A nanobody against a Tepidibacter DUF1659 protein

The target was a DUF1659 domain-containing protein from Tepidibacter, possibly just one domain of it: MAVVKIPKESLIKLTFSLGLDEHGKEILRKKSLSHVKNDATDDNIYYVAKGISGLQQHTLMDVVRQDNSSLSE

The starting nanobody, numbered sequentially along its chain, was: QVQLVESGGGLVQPGGRLRLSCAASGFTSSINLMQWYRQSPGTERELVAAILLNIDWSDYGDSVKGRFTISRDNAKTTVYLEMNSLKPEDTATYYCSAIQESRQYWGRGTQVTVSS

The predicted pose of the binder on its target:
Amino acid sequence: MAVVKIPKESLIKLTFSLGLDEHGKEILRKKSLSHVKNDATDDNIYYVAKGISGLQQHTLMDVVRQDNSSLSE
Amino acid sequence: QVQLVESGGGLVQPGGRLRLSCAASGFTSSINLMQWYRQSPGTERELVAAILLNIDWSDYGDSVKGRFTISRDNAKTTVYLEMNSLKPEDTATYYCSAIQESRQYWGRGTQVTVSS
Repeated sequence: MAVVKIPKESLIKLTFSLGLDEHGKEILRKKSLSHVKNDATDDNIYYVAKGISGLQQHTLMDVVRQDNSSLSE
Repeated sequence: QVQLVESGGGLVQPGGRLRLSCAASGFTSSINLMQWYRQSPGTERELVAAILLNIDWSDYGDSVKGRFTISRDNAKTTVYLEMNSLKPEDTATYYCSAIQESRQYWGRGTQVTVSS
């Protein structure tokens, strides 16, 4: 009996820099976007993240796409 | 072939309110970022608000936070900008914008004038 892989919604994890603190250390802000349809293209996800970063003029440091699947018989 | 059509601009007194609409079509992506920009003559365009159509997320520029609200209808074909406590410095052409496939698309703009 073959195992079936069922794709689920993706999670996008964003990391922004707010600049440096008084000690010169990077201040990081993390945000997650849930319920992203699994057919979203990497290009669209990335440029949406860039658009989001521009609103507060924060530097986009990282974009992580987490794809999820369930396995069953 | 994203198409964006703004409406709802006009002349209003200081302290007044307006609601802008942006009718959107032609998206081929499952993540859609819609944005409102504004521009006064002699200035660069300012990003004032953004919303994701299929995900519960929105945010605002500091100059309008607390006064403007971005929203979308249930069909996710129209984005709104509710503008309250309007000030003369909010006078600008307001543009709806969207991002698809590394391209940014623009509407033609709608004029908002805040004056006595």

Every structure and every effect on binding here was a computed guess, presumably a reasonable one, and nothing was measured.

1. The E101D, S102A variant, with both mutations in CDR3, was predicted to bind less tightly than the starting design. Binder E101 had made a backbone hydrogen bond to the target's N44, despite sitting near the like charge of target D43. The aspartate only grazed N44, while A102 rested on target Y47 as the serine had. The backbone hydrogen bond from binder Y60 to target Q56 also disappeared. The starting sequence remained the working design.

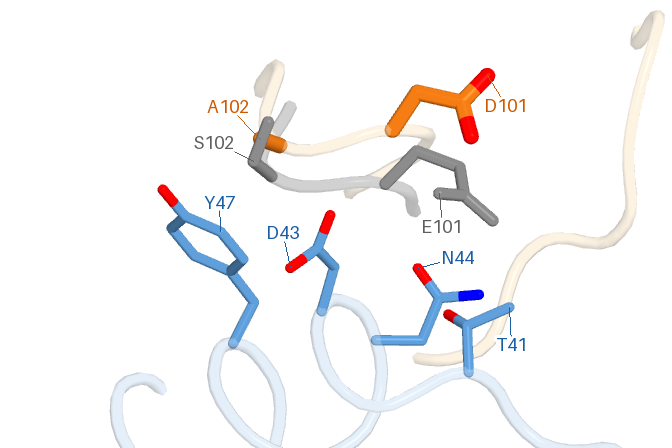
E101D and S102A near target D43, N44 and Y47, with old side chains in gray, new ones in orange and target residues in blue. In every panel, a dashed line is a polar contact in that particular model; the discussion ignores those that don't recur across predictions.

2. Honestly, the L52M, S102E mutant looked like a large step backward in the prediction, and it was dropped. L52, in CDR2, had lain against the target's strand residue L33, and S102 against target Y47. The variant could not be placed reliably, so there were no new contacts to read. A glutamate near the target's acidic D43 was one suspect, but the more flexible methionine could not be cleared.

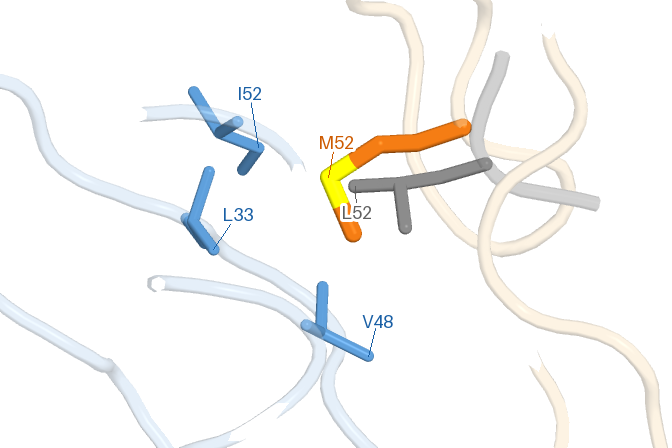
L52M beside target L33, V48 and I52.

3. Judged against the working design, the Q100S, S102A variant had a firmer predicted hold on the target. CDR3 position 100 only brushed target N44, before and after. A102, however, now lay against target D43 as well as Y47 and made a backbone hydrogen bond to N44. Binder E101 was no longer close to D43, and binder I99 and L47 reached target V48 and G54, respectively. Since S102A had also been in the first variant, its effect may have depended on its neighbors. This became the working design.

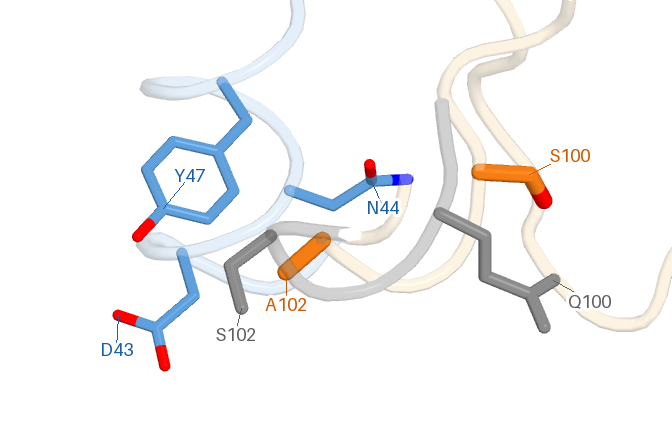
Q100S and S102A with target D43, N44 and Y47.

4. Taken as a whole, the S29G, N54E, E101D variant was expected to bind more tightly than the working design. The local contacts did not explain why. In CDR1, glycine gave up the hydrogen bond from S29 to target N44. CDR2 position 54 had no lasting contact either way, and D101 kept the backbone bond to N44. The gains were elsewhere in CDR2, where I55 met target H35 and D59 formed a salt bridge with target K31. No single mutation could take the credit, and all three were carried forward.

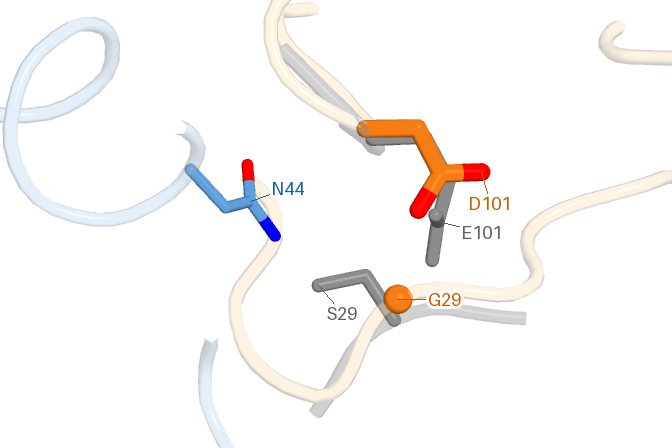
S29G and E101D around target N44.

5. The W57I mutant looked like a major setback in the model, and it was discarded. This CDR2 tryptophan had covered the target's L33, I52 and L55, a hydrophobic patch spanning strand and helix. With isoleucine, no trustworthy pose emerged. The patch presumably needed the broad face of the indole ring, which a small branched side chain could not supply.

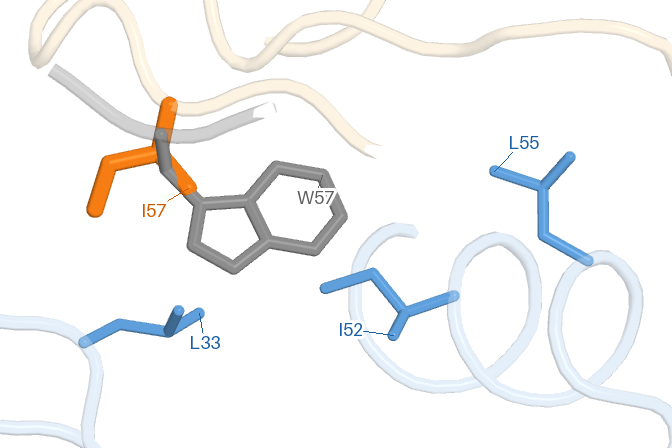
W57I with target L33, I52 and L55.

6. Against the working design, the S30T, I99S variant's predicted grip was much looser. In CDR1, S30 had sat against the target's loop at K37, D39 and A40, hydrogen bonding to D39. Threonine lost D39, though it kept the other two and added a backbone bond to target N44. In CDR3, I99 had touched target Y47 and V48, whereas serine reached only Y47. Binder I31, L47 and A50 also lost packing against the helix. Either the missing bond or the smaller hydrophobic surface could have been responsible, and neither mutation was kept.

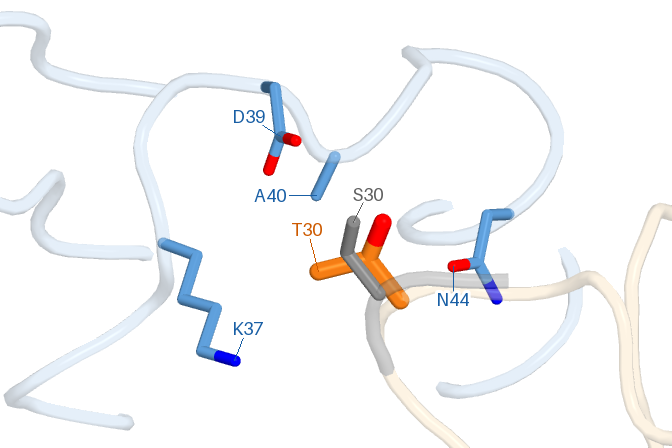
S30T among target K37, D39, A40 and N44.

7. On its own, D59Y was predicted to make the nanobody bind far less tightly, so the aspartate stayed. Binder D59 had paired with target K31 while lying against target L55. The tyrosine variant had no dependable placement. A neutral ring could not form that salt bridge, and it may also have been too bulky for the spot.

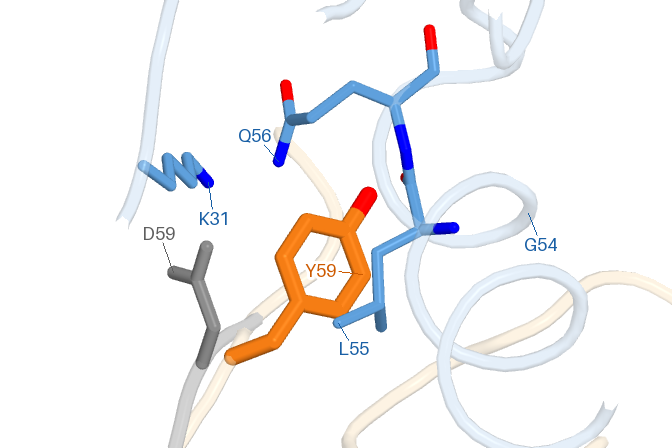
D59Y, laid onto the earlier design's pose, near target K31, L55 and Q56.

8. The L33F, S100T mutant looked like a step backward in the calculation. The binder's L33, in CDR1, had nestled against V48, G51 and I52 on the target's helix, where the glycine leaves room for an incoming side chain. Phenylalanine touched the same residues, and T100 skimmed target N44 as serine had. But binder L47 and A50 lost target G54 and L55, respectively, and the salt bridge from binder D59 broke. Perhaps the larger ring propped the surfaces apart, though its effect was not isolated. The working design stood.

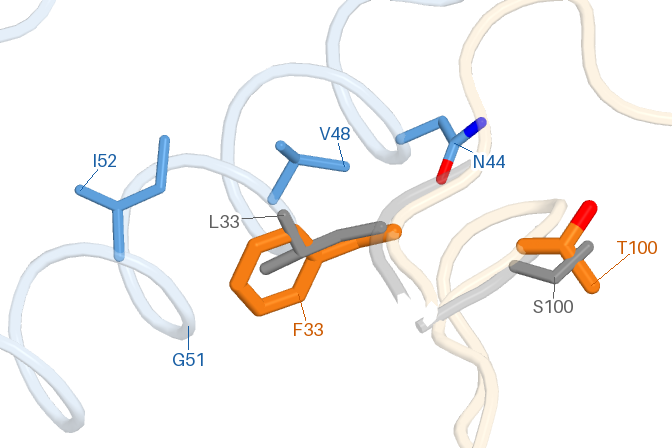
L33F and S100T with target N44, V48, G51 and I52.

9. Compared with the working design, the L33V, D59R, A102R variant had a far weaker modelled hold, and it was set aside. No credible pose was found. Valine shortened the side chain that had reached target V48, G51 and I52. Arginine at 59 put a positive charge where aspartate had paired with target K31, and arginine at 102 replaced a methyl group tucked against target D43 and Y47. Any of these could have unsettled the interface.

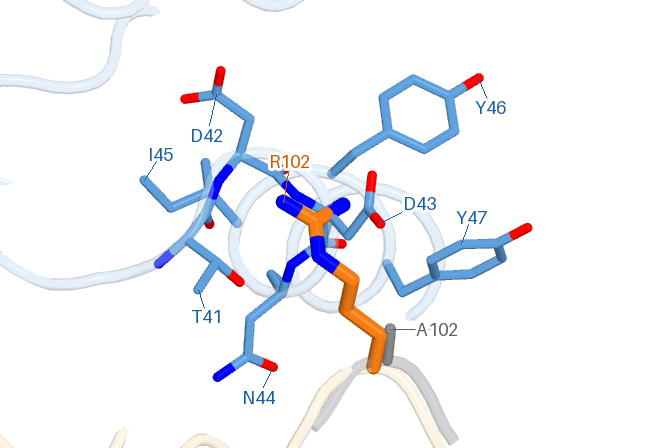
A102R, laid onto the earlier design's pose, beside target D43, N44 and Y47.

10. Taken together, A50W and D101N were expected to leave the nanobody binding much less tightly, and both were dropped. A50, in CDR2, had touched target L55, and D101 had bonded to target N44 through the backbone. The variant's position on the target was unresolved. Asparagine could in principle have kept a backbone bond, so crowding by tryptophan seemed the likelier cause.

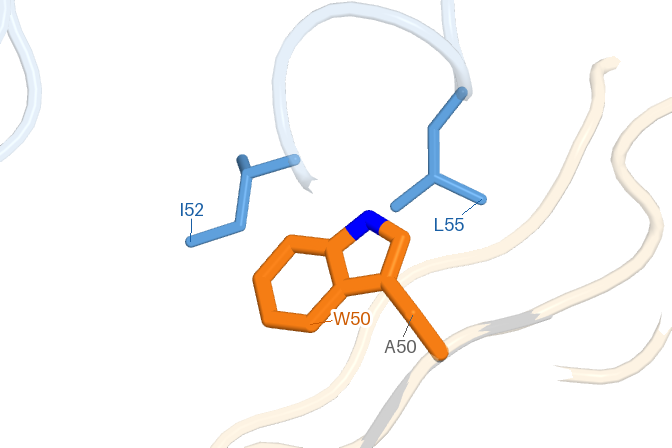
A50W, laid onto the earlier design's pose, with target I52 and L55.

11. The L33Y, D59S, S100Y mutant looked like a severe loss in the prediction, with no reliable arrangement on the target. Tyrosine at binder 33 brought a large ring and a hydroxyl to the nonpolar site at target V48, G51 and I52. Serine removed the charge that had faced target K31, and the other tyrosine added bulk where S100 had hardly reached target N44. Their shares could not be separated, and none was retained.

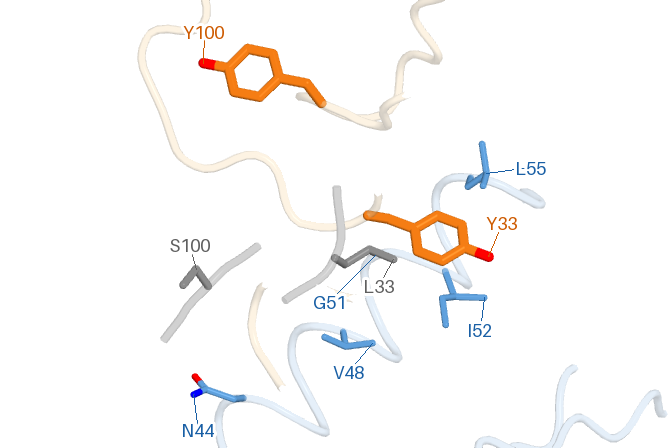
L33Y and S100Y with target N44, V48, G51, I52 and L55.

12. Judged against the working design, the D101P variant's predicted hold was neither firmer nor looser. Proline kept the backbone hydrogen bond to target N44 and also leaned against that residue. Binder S30 gained a backbone bond to N44, while A102 lost its own and binder I31 let go of target V36. These trades apparently cancelled, which suggested that the charge at 101 was dispensable. With no gain, D101 stayed.

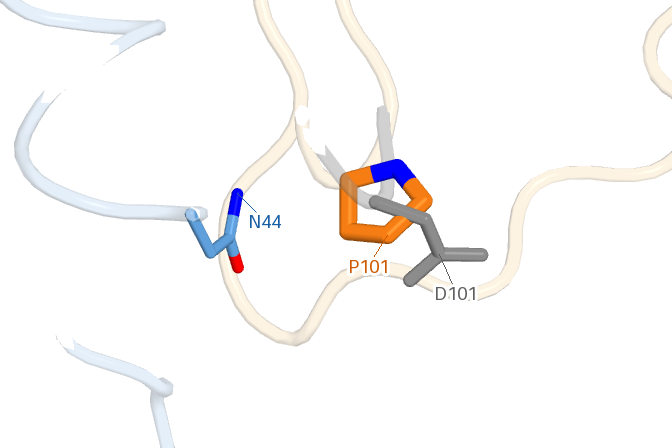
D101P beside target N44.

13. By itself, A50R was predicted to weaken binding greatly, and it was discarded. The alanine had fitted against target L55, and with arginine the model could not settle on a pose. A long, charged side chain probably suited neither that hydrophobic contact nor the nearby target K31. Together with the A50W variant, this suggested that position 50 had little room to spare.

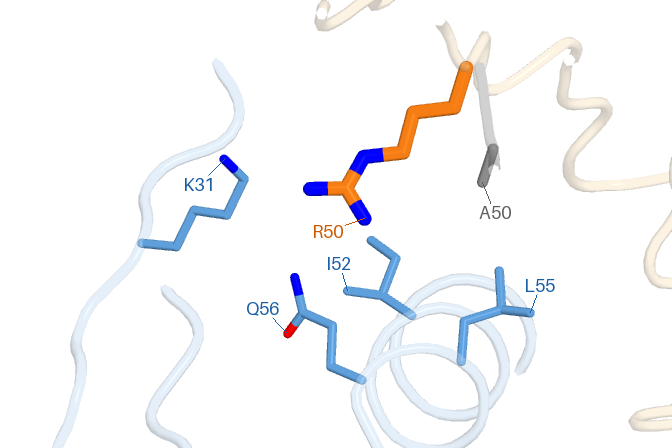
A50R among target K31, I52, L55 and Q56.

14. Frankly, the I55Y, W57L, D101V mutant looked like a big step backward in the model, and it went no further. Binder I55 had rested on the target's loop at H35 and V36, W57 on target L33, I52 and L55, and D101 had bonded to target N44. No convincing complex came out. Losing the tryptophan was a plausible cause, given the outcome of W57I, although the other two mutations may have contributed.

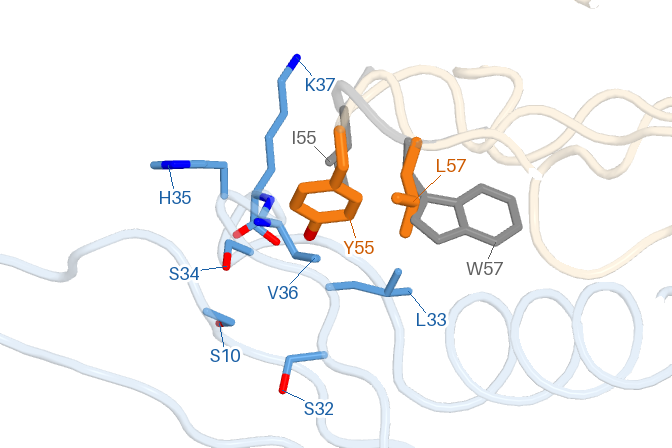
I55Y and W57L, laid onto the earlier design's pose, with target L33, H35 and V36.

15. Next to the working design, the L33H variant had a much looser computed grip, so leucine was kept. Here binder position 33 was changed alone, and its contacts with target V48, G51 and I52 gave way to an uncertain pose. Histidine's polar ring would be costly to bury there without a hydrogen-bonding partner. The site seemed to favor both the shape and the nonpolar character of leucine.

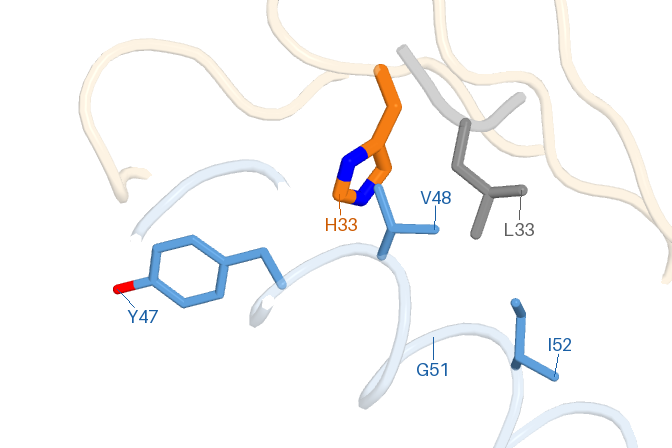
L33H with target Y47, V48, G51 and I52.

16. Taken alone, the D59K variant was expected to bind far less tightly than the working design, and it was rejected. It could not be positioned with any certainty. Where aspartate had attracted target K31 and touched target L55, lysine presumably brought repulsion. Tyrosine, arginine and serine here had also appeared in much poorer variants, and all of them lacked the negative charge.

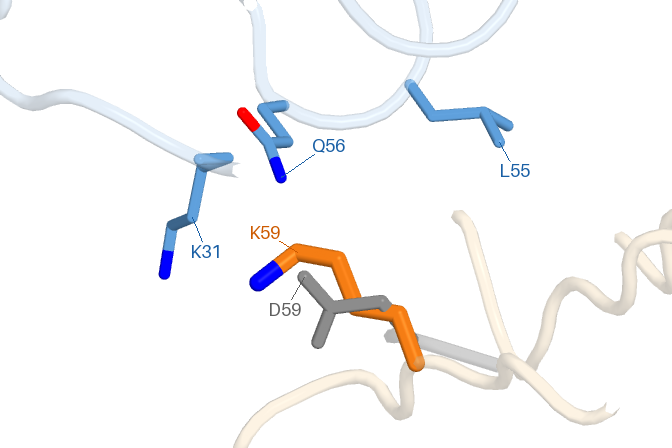
D59K near target K31, L55 and Q56.

17. The L33A, I55V mutant looked like a steep decline in the prediction, again without a dependable pose. Both mutations removed hydrophobic surface, at binder 33 against target V48, G51 and I52, and at binder 55 against target H35 and V36. Alanine was the bigger cut and may have left a cavity over the helix, but the pair could not be disentangled. The working design was unchanged.

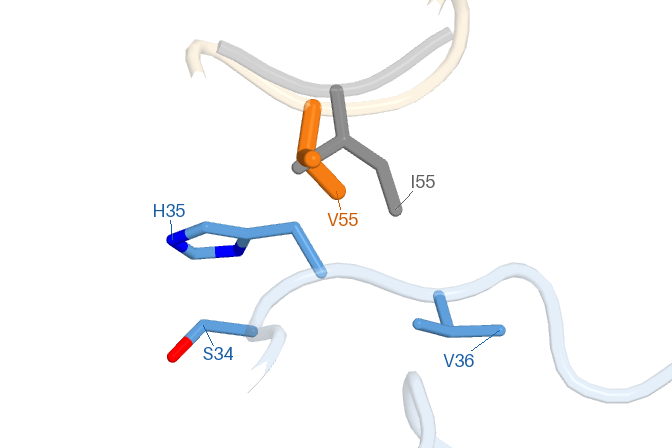
I55V, laid onto the earlier design's pose, beside target S34, H35 and V36.

18. Judged against the working design, the I31L variant's predicted hold was firmer. In CDR1, isoleucine had lain against target V36, N44 and V48, with a backbone hydrogen bond to N44. Leucine kept that bond and V48, but exchanged the packing on V36 and N44 for target I45. Binder I55 also lost V36. Branching one carbon farther from the backbone may have let leucine fit the helix more snugly. This became the working design.

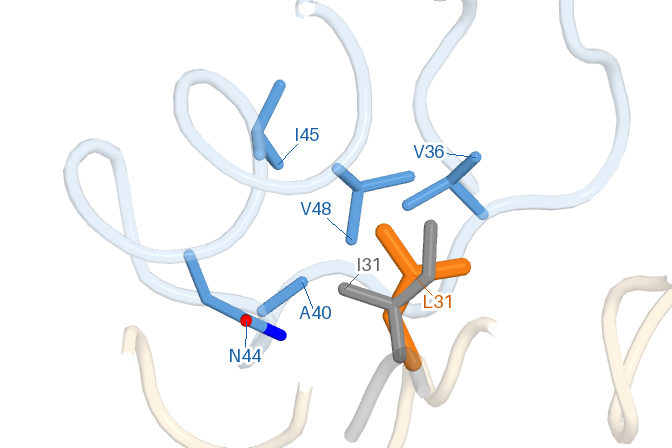
I31L among target V36, A40, N44, I45 and V48.

19. As a set, I55V, D101R and A102P were predicted to make the nanobody bind less tightly. Binder position 55 switched from target H35 to V36. R101 merely brushed target N44 and Y47, and P102 kept Y47 but lost target D43. Both CDR3 backbone bonds to N44 were gone, and binder A50 left target L55. Binder S30 gained target A40 and a backbone bond to N44, apparently too little to compensate. These mutations were not kept.

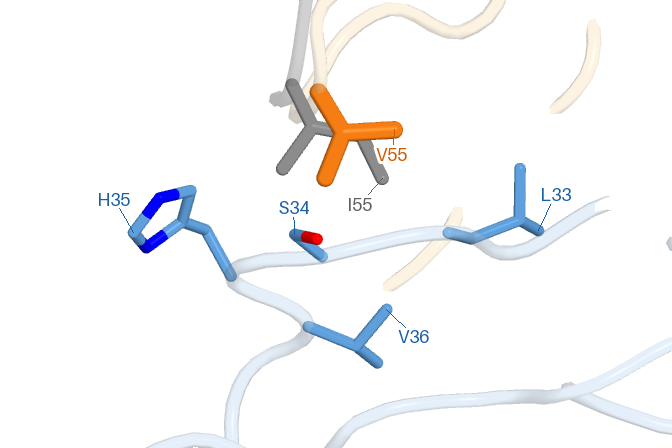
I55V with target L33, S34, H35 and V36.

The best design overall was variant 18, which carried S29G, I31L, N54E, Q100S, E101D and S102A. It had a confidently modelled interface and was predicted to bind far better than the starting nanobody.

Its sequence was: QVQLVESGGGLVQPGGRLRLSCAASGFTGSLNLMQWYRQSPGTERELVAAILLEIDWSDYGDSVKGRFTISRDNAKTTVYLEMNSLKPEDTATYYCSAISDARQYWGRGTQVTVSS

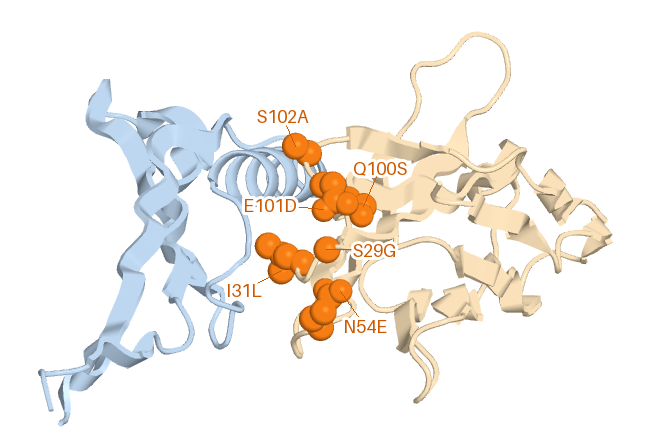
The whole final complex, with the target in pale blue, the binder in pale orange and side chains that differ from the start as orange spheres.

What the predictions favored was a close hydrophobic fit along the target's helix. That meant leucine at binder 31 against I45 and V48, leucine at 33 over V48, G51 and I52, and isoleucine at 99 on Y47 and V48. Tryptophan at 57 linked the target's I52 to its strand residue L33. Binder L47, L52 and I55 extended the packing to target L55, L33 and H35, respectively, though none was varied alone. Small side chains suited the close approaches, with alanine at 50 against target L55 and, less certainly, at 102 against target D43 and Y47.

Around this core, the predictions favored aspartate at binder 59 facing target K31. The best design also kept serine at 30 bonded to target D39, with backbone hydrogen bonds from 31, 101 and 102 to target N44 and from Y60 to target Q56. Position 101 tolerated proline, so its backbone seemed to matter more than its charge. The things to avoid, by these predictions, were bulk at 50, a smaller side chain at 57, loss or reversal of the charge at 59, and a polar, larger or smaller replacement for leucine at 33.